# Fitting a helical minibinder to an AraC/XylS-type protein

A site that mixes hydrophobic side chains with charges and exposed backbone poses a chemical problem: a binder must cover the greasy parts while replacing the hydrogen bonds that polar groups make with water. Here the target is an HTH araC/xylS-type domain-containing protein from Chitinophagaceae. All structures and binding effects are computed, not measured.

Target: MKLPITTLFRHLGFSKVNASKNSGIHLSSDKINLLIHEMDSIMGHQQPFLNSGYSIKNLADDLHIHSYQLSGILNQHMGKNFNNYLNKYRVEYGKELIHRGDIINLNLKGLAQKCGFNNRNSFTAAFKKHTGYTPSIYSKLHKSSQLNEVA

Starting 91-residue minibinder: PSKAEFDAMVRDLRRKVEALKPMAKRFDAGDYAVARELYREAMALLDEAEGIFQEMNDAGLENEMLLRILMVLSQLRDALEEHEEEQRRAQ

This is the structural model for those sequences.
């Protein structure tokens, strides 16, 4: 017997009795694992994180799931919100640009834009959060290490 | 917007979603004449909820009630779409 749809409204503010009960993602563990793999594939092949406007709705649509389900996967299985998830990839890309040395005299604004950040301050904050260093310091340390290795 | 402003938007959205409850009660009682309007209103609120959710995520902010609202509206949509499909199959 199907439950009445009015039961759904219990989730909106009646938490005193059932506060700890998870609403669930309504996906099997096997499907969640497939989705996580598909997320990694999308990030590796399409690199949508380089688009500063890429949204949780965009990724959810690409995965053919609801935004709340994607948020649940990120929070419960990966310990992140969507912004943190994207910024991890964006910062890793920035590290690769610095490591390659492809850009002589890297401009921080230009590096931020290439990594999908709207501005230098957002890039600097995310980069420091994920690496422990600002991009400028990280770049100096990497260049100094490279020179010592060659020498 | 600030965290407080987002929280106010979520409280307003919650109130709008709870306002759907009378139609949901009629639907549960077998008065399926409300199904189309209930679906239309739920879809409009779901679109609003997803917009707020995106803006909060862009700002690095979260709201637990908004996640509950998204879940409720998504499941309401799914239930109403299933009902419509069942009606179509019964023809």
């Amino acid at each position: 017997m199907k439950l009445p749809i009015t039961t759904l409204f219990r989730h909106l503010g009646f938490s005193k009795v059932n506060a700890s009960k998870n609403s669930g993602i309504h996906l099997s563990s096997d499907k969640i694992n497939l989705l996580i793999h598909e997320m990694d594939s999308i990030m590796g092949h399409q690199q949508p994180f380089l688009n500063s406007g890429y949204s949780i709705k965009n990724l959810a649509d690409d995965l053919h799931i609801h935004s709340y389900q994607l948020s649940g996967i990120l929070n419960q299985h990966m310990g992140k919100n969507f912004n943190n998830y994207l910024n991890k990839y964006r910062v890793e890309y920035g590290k690769e640009l610095i490591h390659r040395g492809d850009i002589i005299n890297l401009n921080l604004k230009g590096l931020a834009q290439k990594c999908g950040f709207n501005n230098r301050n957002s890039f600097t904050a995310a980069f420091k959060k994920h690496t422990g260093y600002t991009p400028s310091i990280y770049s100096k340390l990497h260049k100094s290490s490279q020179l010592n290795e060659v020498a | 917007p600030s965290k407080a402003e987002f929280d106010a938007m979520v409280r307003d959205l919650r109130r709008k979603v709870e306002a759907l409850k009378p139609m949901a009660k009629r639907f549960d009682a077998g008065d399926y004449a409300v199904a189309r309007e209930l679906y239309r209103e739920a879809m409009a609120l779901l679109d609003e909820a997803e917009g707020i959710f995106q803006e909060m995520n862009d700002a690095g902010l979260e709201n637990e009630m908004l996640l509950r609202i998204l879940m409720v509206l998504s499941q309401l949509r799914d239930a109403l779409e299933e009902h419509e499909e069942e009606q179509r199959r019964a023809q």

Each trial mutates the best design so far and is compared with it. Mutations carry forward only where stated.

## The target's N-terminal helix and the surfaces beyond

Q: Binder Asp28 hydrogen-bonds to target Thr6 and the Ile5 and Thr6 backbone, while binder Val72 rests against target Leu8, His11 and Leu12. Is the predicted effect of D28Y with V72M on affinity positive, negative or null?

A: Strongly negative, with no reliable pose. Tyrosine probably cannot cap the target helix as aspartate does, and methionine may crowd its neighbours.

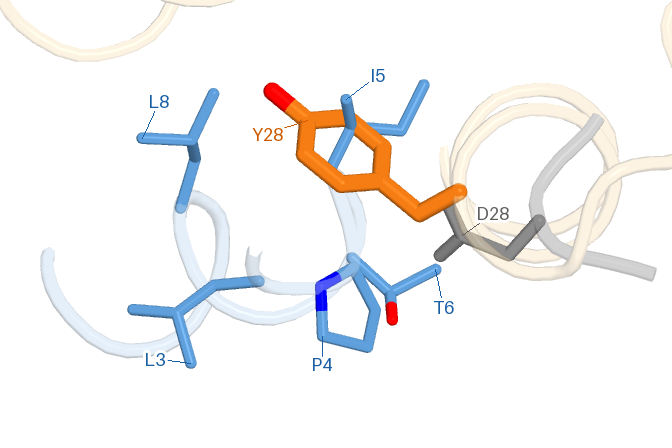
D28Y overlaid on the earlier pose near target Ile5 and Thr6, with the old side chain gray, the new orange and target residues blue. Throughout, dashed lines are the polar contacts of just the one model drawn; the discussion ignores those that don't recur across predictions.

Q: Binder Gln54 hydrogen-bonds to the target's Ile56 backbone, and binder Ser74 touches target His66 and Tyr68. How do Q54T and S74D affect the modelled bound state?

A: Its stability is essentially unaltered. Thr54 only grazes Ile56 and Asp74 keeps just His66, suggesting that the lost contacts contribute little.

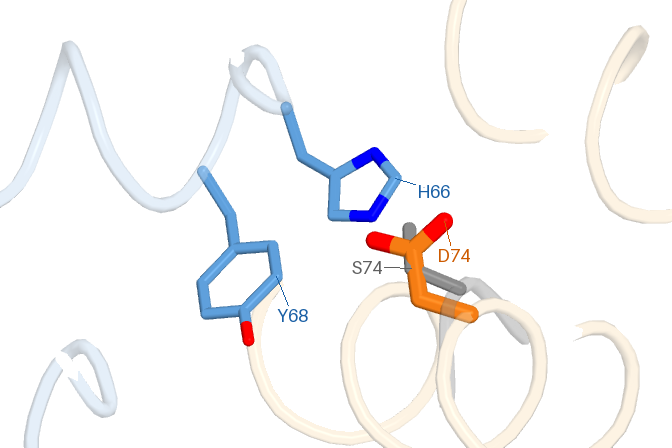
S74D beside target His66 and Tyr68.

Q: Binder Asp28 caps the target helix at Ile5 and Thr6, and Glu62, in a binder loop, touches target Asn81. Does D28E with E62L strengthen predicted binding?

A: No, it gets weaker, and the pose is uncertain. One extra methylene may spoil the cap, although E62L could also be responsible.

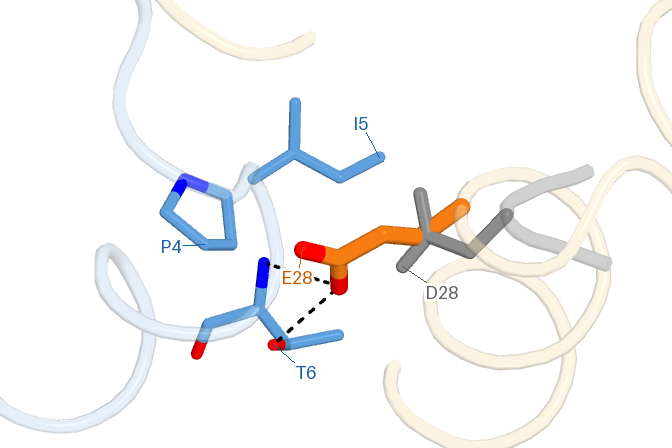
D28E beside target Pro4, Ile5 and Thr6.

Q: On binder helix 2, Phe53 meets target Ile56 and Ser71, while Asn57 skims target Asn81 to Asn83. What is the predicted binding outcome of F53Y with N57L?

A: No meaningful shift. Tyr53 hydrogen-bonds to Ser71, and Leu57 touches Ile56 and bonds to Asn83 through its backbone. Binder Arg68 loses its hydrogen bond to target His11, perhaps offsetting these gains.

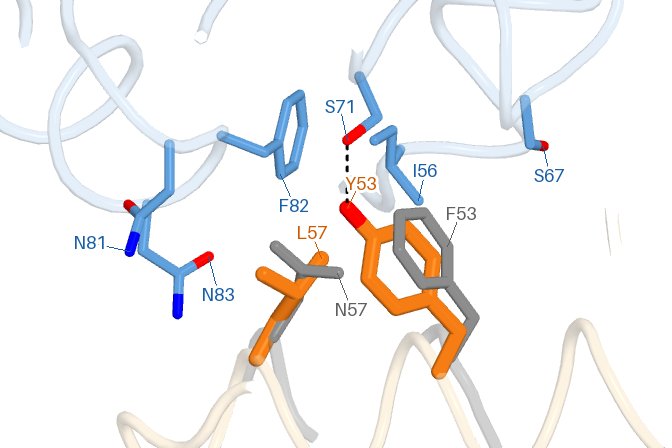
F53Y and N57L near target Ile56, Ser71 and Asn83.

Q: Binder Ala24 sits against target Ile5 and Phe9, and binder Leu38 just reaches Ile5. Good or bad for predicted binding: A24T with L38I?

A: Neither. Thr24 keeps the packing and adds a hydrogen bond to target Thr6, while Ile38 makes no lasting contact. The new bond may merely replace one to water.

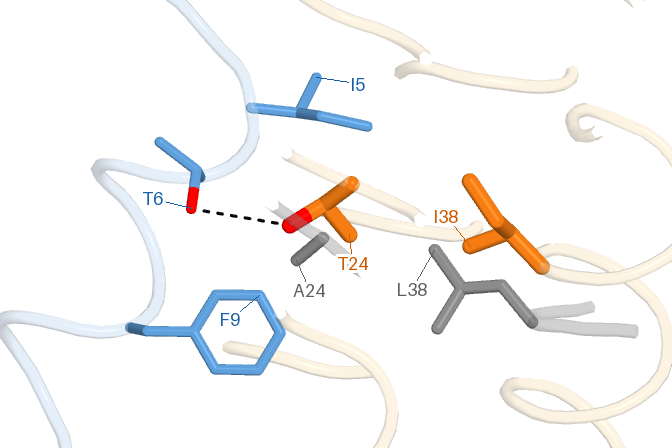
A24T and L38I with target Ile5, Thr6 and Phe9.

Q: On binder helix 3, Arg68 hydrogen-bonds to the target's His11 backbone, and Leu70 brushes target Tyr68. Would I be glad or sorry to order R68E with L70F?

A: Probably sorry: predicted binding worsens, with no dependable pose. Glutamate cannot donate arginine's hydrogen bond, though phenylalanine's bulk may also matter.

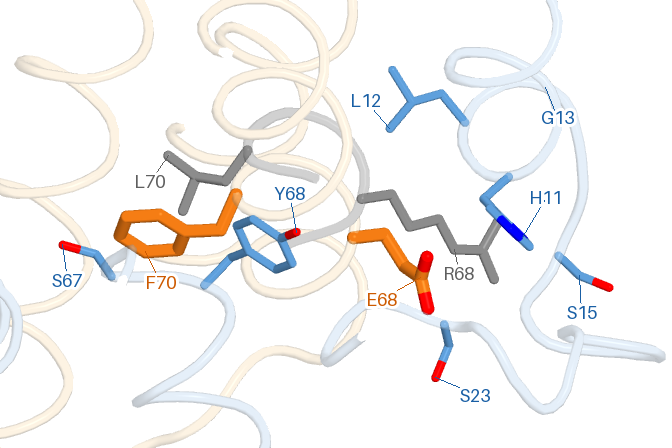
R68E and L70F near target His11 and Tyr68.

Q: On binder helix 1, Ala24 and Phe27 both touch target Ile5, and Ala24 also meets target Phe9. Is the expected effect of A24D with F27L on affinity positive, negative or null?

A: Strongly negative, and the binder cannot be placed reliably. Position 24 accepts neutral threonine, so burying a charge is a plausible cause, alongside losing the aromatic ring at 27.

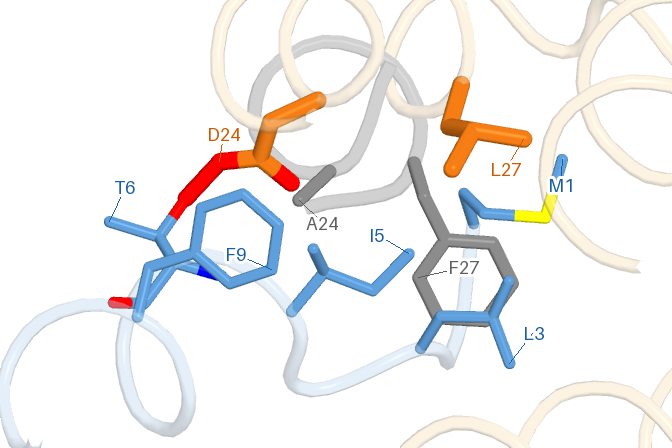
A24D and F27L near target Ile5 and Phe9.

## The target's central residues

Q: Binder Ser74 lies against target His66 and Tyr68, and binder Arg77 hydrogen-bonds to that histidine. How would you characterise the impact of S74V with R77F on the bound state?

A: It is predicted to be destabilised, with no clear pose. Losing arginine's bond may hurt, as may placing branched valine in a helix.

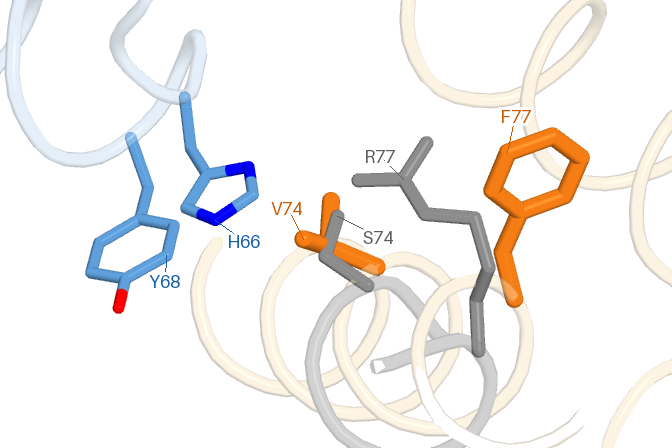
S74V and R77F beside target His66 and Tyr68.

Q: Binder Glu50 grazes target Lys57 and Ser67, while binder Ser74 touches target His66 and Tyr68. Does E50F with S74M strengthen predicted binding?

A: Yes, greatly, and both mutations carry forward. The pose shifts, bringing Phe50 onto target His64 and Met74 onto target Leu34 and Glu38. Binder Phe53 trades target Ile56 for Lys31, Leu35 and His64, and binder Arg77 releases target His66. The two new hydrophobic side chains probably favor burying this different surface, but neither can be credited alone.

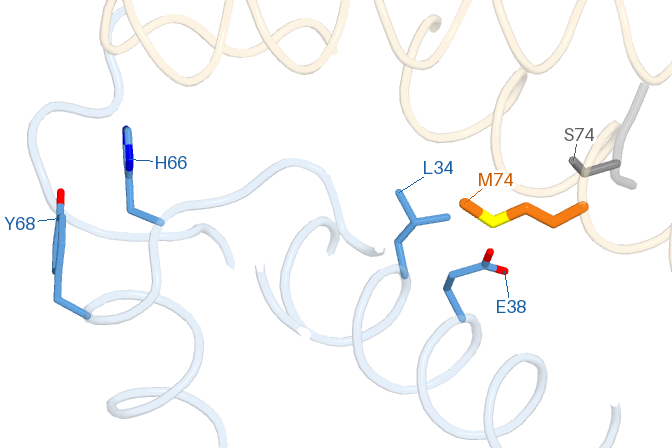
S74M with target Leu34, Glu38, His66 and Tyr68.

## The target's long loop and adjoining helix

Q: Binder Glu62 now hydrogen-bonds to target Ser28 and pairs backbones with target Lys21. Binder Arg77 forms a salt bridge with target Glu38 and a hydrogen bond with target Ser41. What is the predicted binding outcome of E62Q with R77Q?

A: A large reduction, with no trustworthy pose. Glutamine is polar but neutral, so one or both charges probably matter.

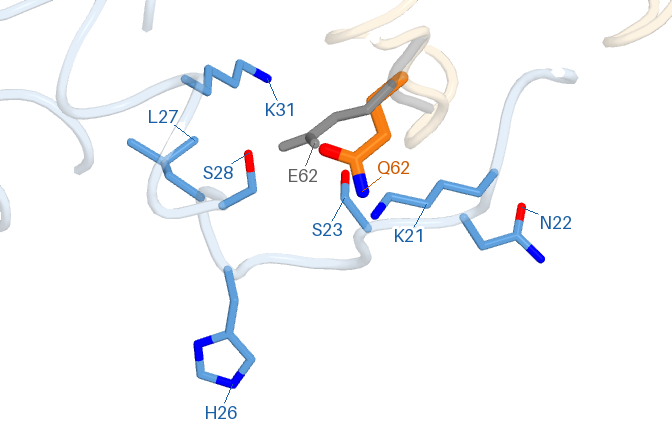
E62Q overlaid on the earlier pose near target Lys21, Ser28 and Lys31.

Q: Binder Lys3 and Asp7 hydrogen-bond to target Asn22 and Ser20, respectively. Good or bad for predicted binding: K3D with D7T?

A: Neither. Asp3 still bonds to Asn22, while Thr7 has no persistent contact. Asp7's bonds therefore look dispensable, at least in this pairing.

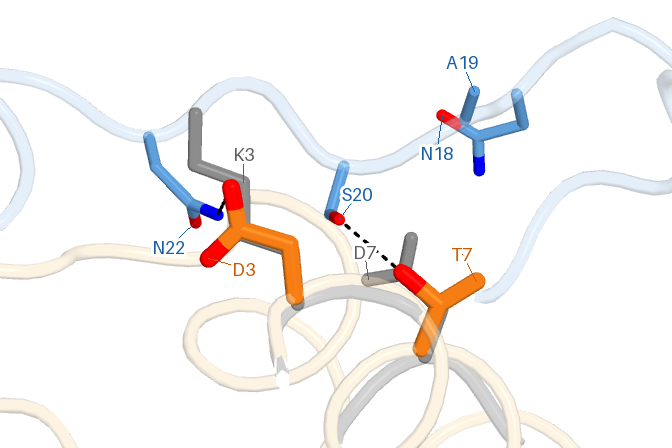
K3D and D7T near target Ser20 and Asn22.

Q: Binder Asp7 contacts target Ala19 and Ser20, and binder Glu64 lies near the like-charged target Asp30. Would I be glad or sorry to order D7L with E64H?

A: Probably sorry: predicted binding is far worse. Yet Leu7 touches target Asn18, His64 hydrogen-bonds to Asp30, and the previous trial tolerates losing Asp7's bonds. The contacts do not explain this result.

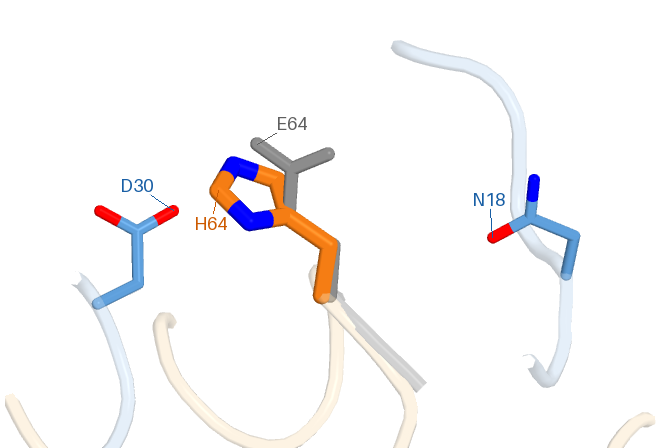
E64H with target Asn18 and Asp30.

Q: Binder Asp7 bonds to target Ser20, and binder Arg77 to target Glu38 and Ser41. Is the computed effect of D7N with R77E on affinity positive, negative or null?

A: Strongly negative, leaving the pose unresolved. Turning a salt bridge into repulsion from Glu38 is the likelier cause, though D7N may contribute.

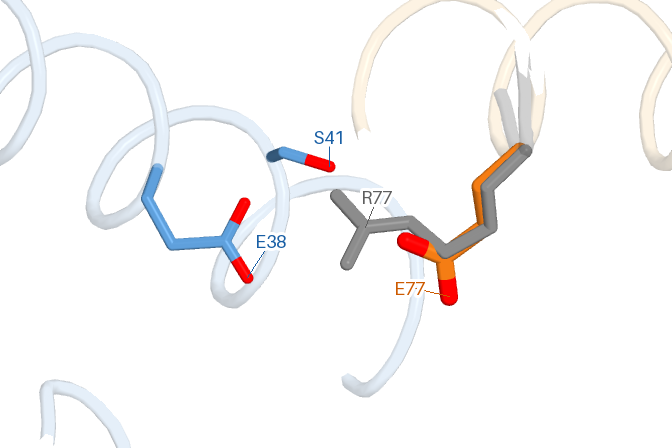
R77E overlaid on the earlier pose beside target Glu38 and Ser41.

Q: Binder Met56 and Glu81 make only glancing contact with target Ser20 and His45, respectively. How do M56L and E81N affect the bound state?

A: It is predicted to be stabilised, and both mutations carry forward. Leu56 still only skims Ser20 and Asn81 has no regular partner, but binder Val72 gains contact with target Phe9. The benefit may be indirect, since the mutated residues' contacts do not explain it.

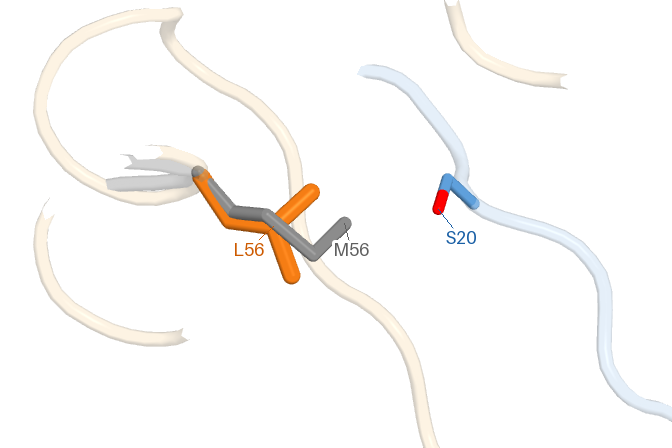
M56L near target Ser20.

## Around target Lys31 and His64

Q: Binder Phe50 rests on target His64, and binder Leu67 on target Asp30 and Lys31. Does F50E with L67D strengthen predicted binding?

A: No, it gets much weaker. The pose shifts: Glu50 hydrogen-bonds to target His66, Asp67 disengages, and binder Phe53 loses target Lys31, Leu35 and His64. Charges seem unsuited to one or both packing sites, and binder Met74 does not hold the pose without them being hydrophobic in this variant.

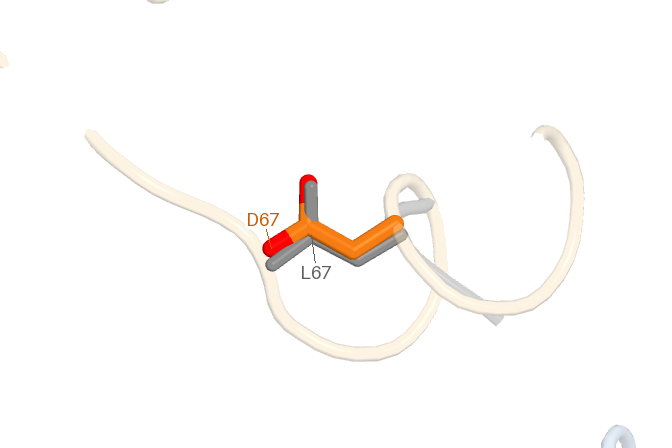
L67D, with the earlier binder overlaid on the variant's pose.

Q: Binder Lys25 touches target Thr6, while binder Glu62 engages target Lys21, Ser23, Ser28 and Lys31. What is the predicted binding outcome of K25R with E62Q?

A: A large reduction. Arg25 retains Thr6, but Gln62 loses its hydrogen bonds and scarcely reaches its four partners, pointing to the missing carboxylate.

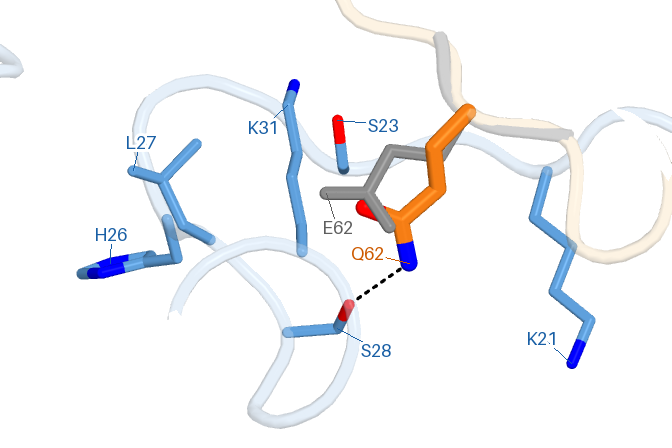
E62Q among target Lys21, Ser23, Ser28 and Lys31.

Q: Binder Asp58 hydrogen-bonds to target His66, and binder Glu62 to target Lys21 and Ser28. Good or bad for predicted binding: D58E with E62Q?

A: Very bad. Glu58 loses its partner, and Gln62 keeps only target Lys31. E62Q is never tested alone, but large losses with three different companions make it the likely cause.

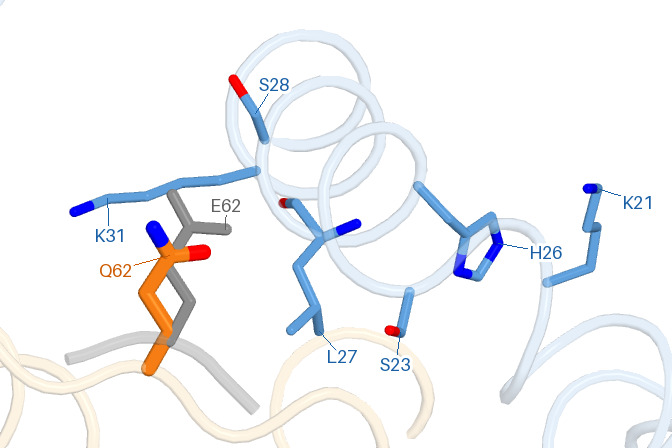
E62Q near target Lys21, Ser28 and Lys31.

## The whole interface

The best design overall carries E50F, M56L, S74M and E81N. It is predicted to bind far better than the start, with a confidently modelled interface.

Final design: PSKAEFDAMVRDLRRKVEALKPMAKRFDAGDYAVARELYREAMALLDEAFGIFQELNDAGLENEMLLRILMVLMQLRDALNEHEEEQRRAQ

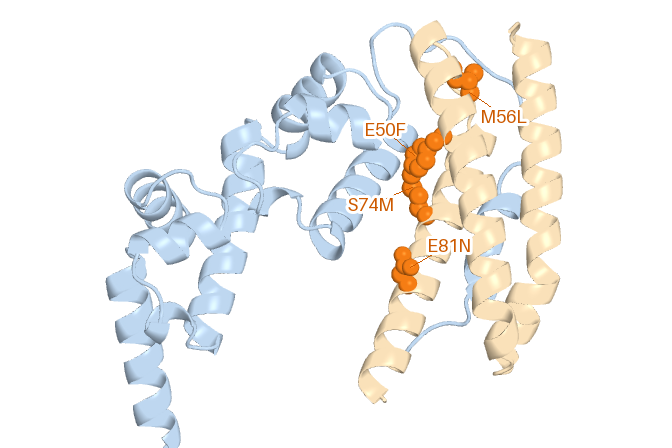
The final complex, with the target pale blue, the binder pale orange and mutated side chains as orange spheres.

At the target's N-terminal helix, the predictions favor a short carboxylate cap at binder position 28, a small neutral residue at 24, hydrophobic Phe27 and Val72, and a hydrogen-bond donor at 68.

Across target Lys31, Leu34, Leu35 and His64, they favor aromatic binder residues at 50 and 53 and hydrophobic ones at 67 and 74. Two binder charges flank this packing: Glu62, reaching target Ser28 beside Lys31, and Arg77, paired with target Glu38. At the rim, binder Leu56 and Asn81 are favored together.

Although every mutation is tested in a pair, the predictions argue against enlarging binder Asp28, neutralising Glu62, replacing Arg68 or Arg77, or putting acids at 24, 50 and 67. An added hydrogen bond does not by itself promise better predicted binding.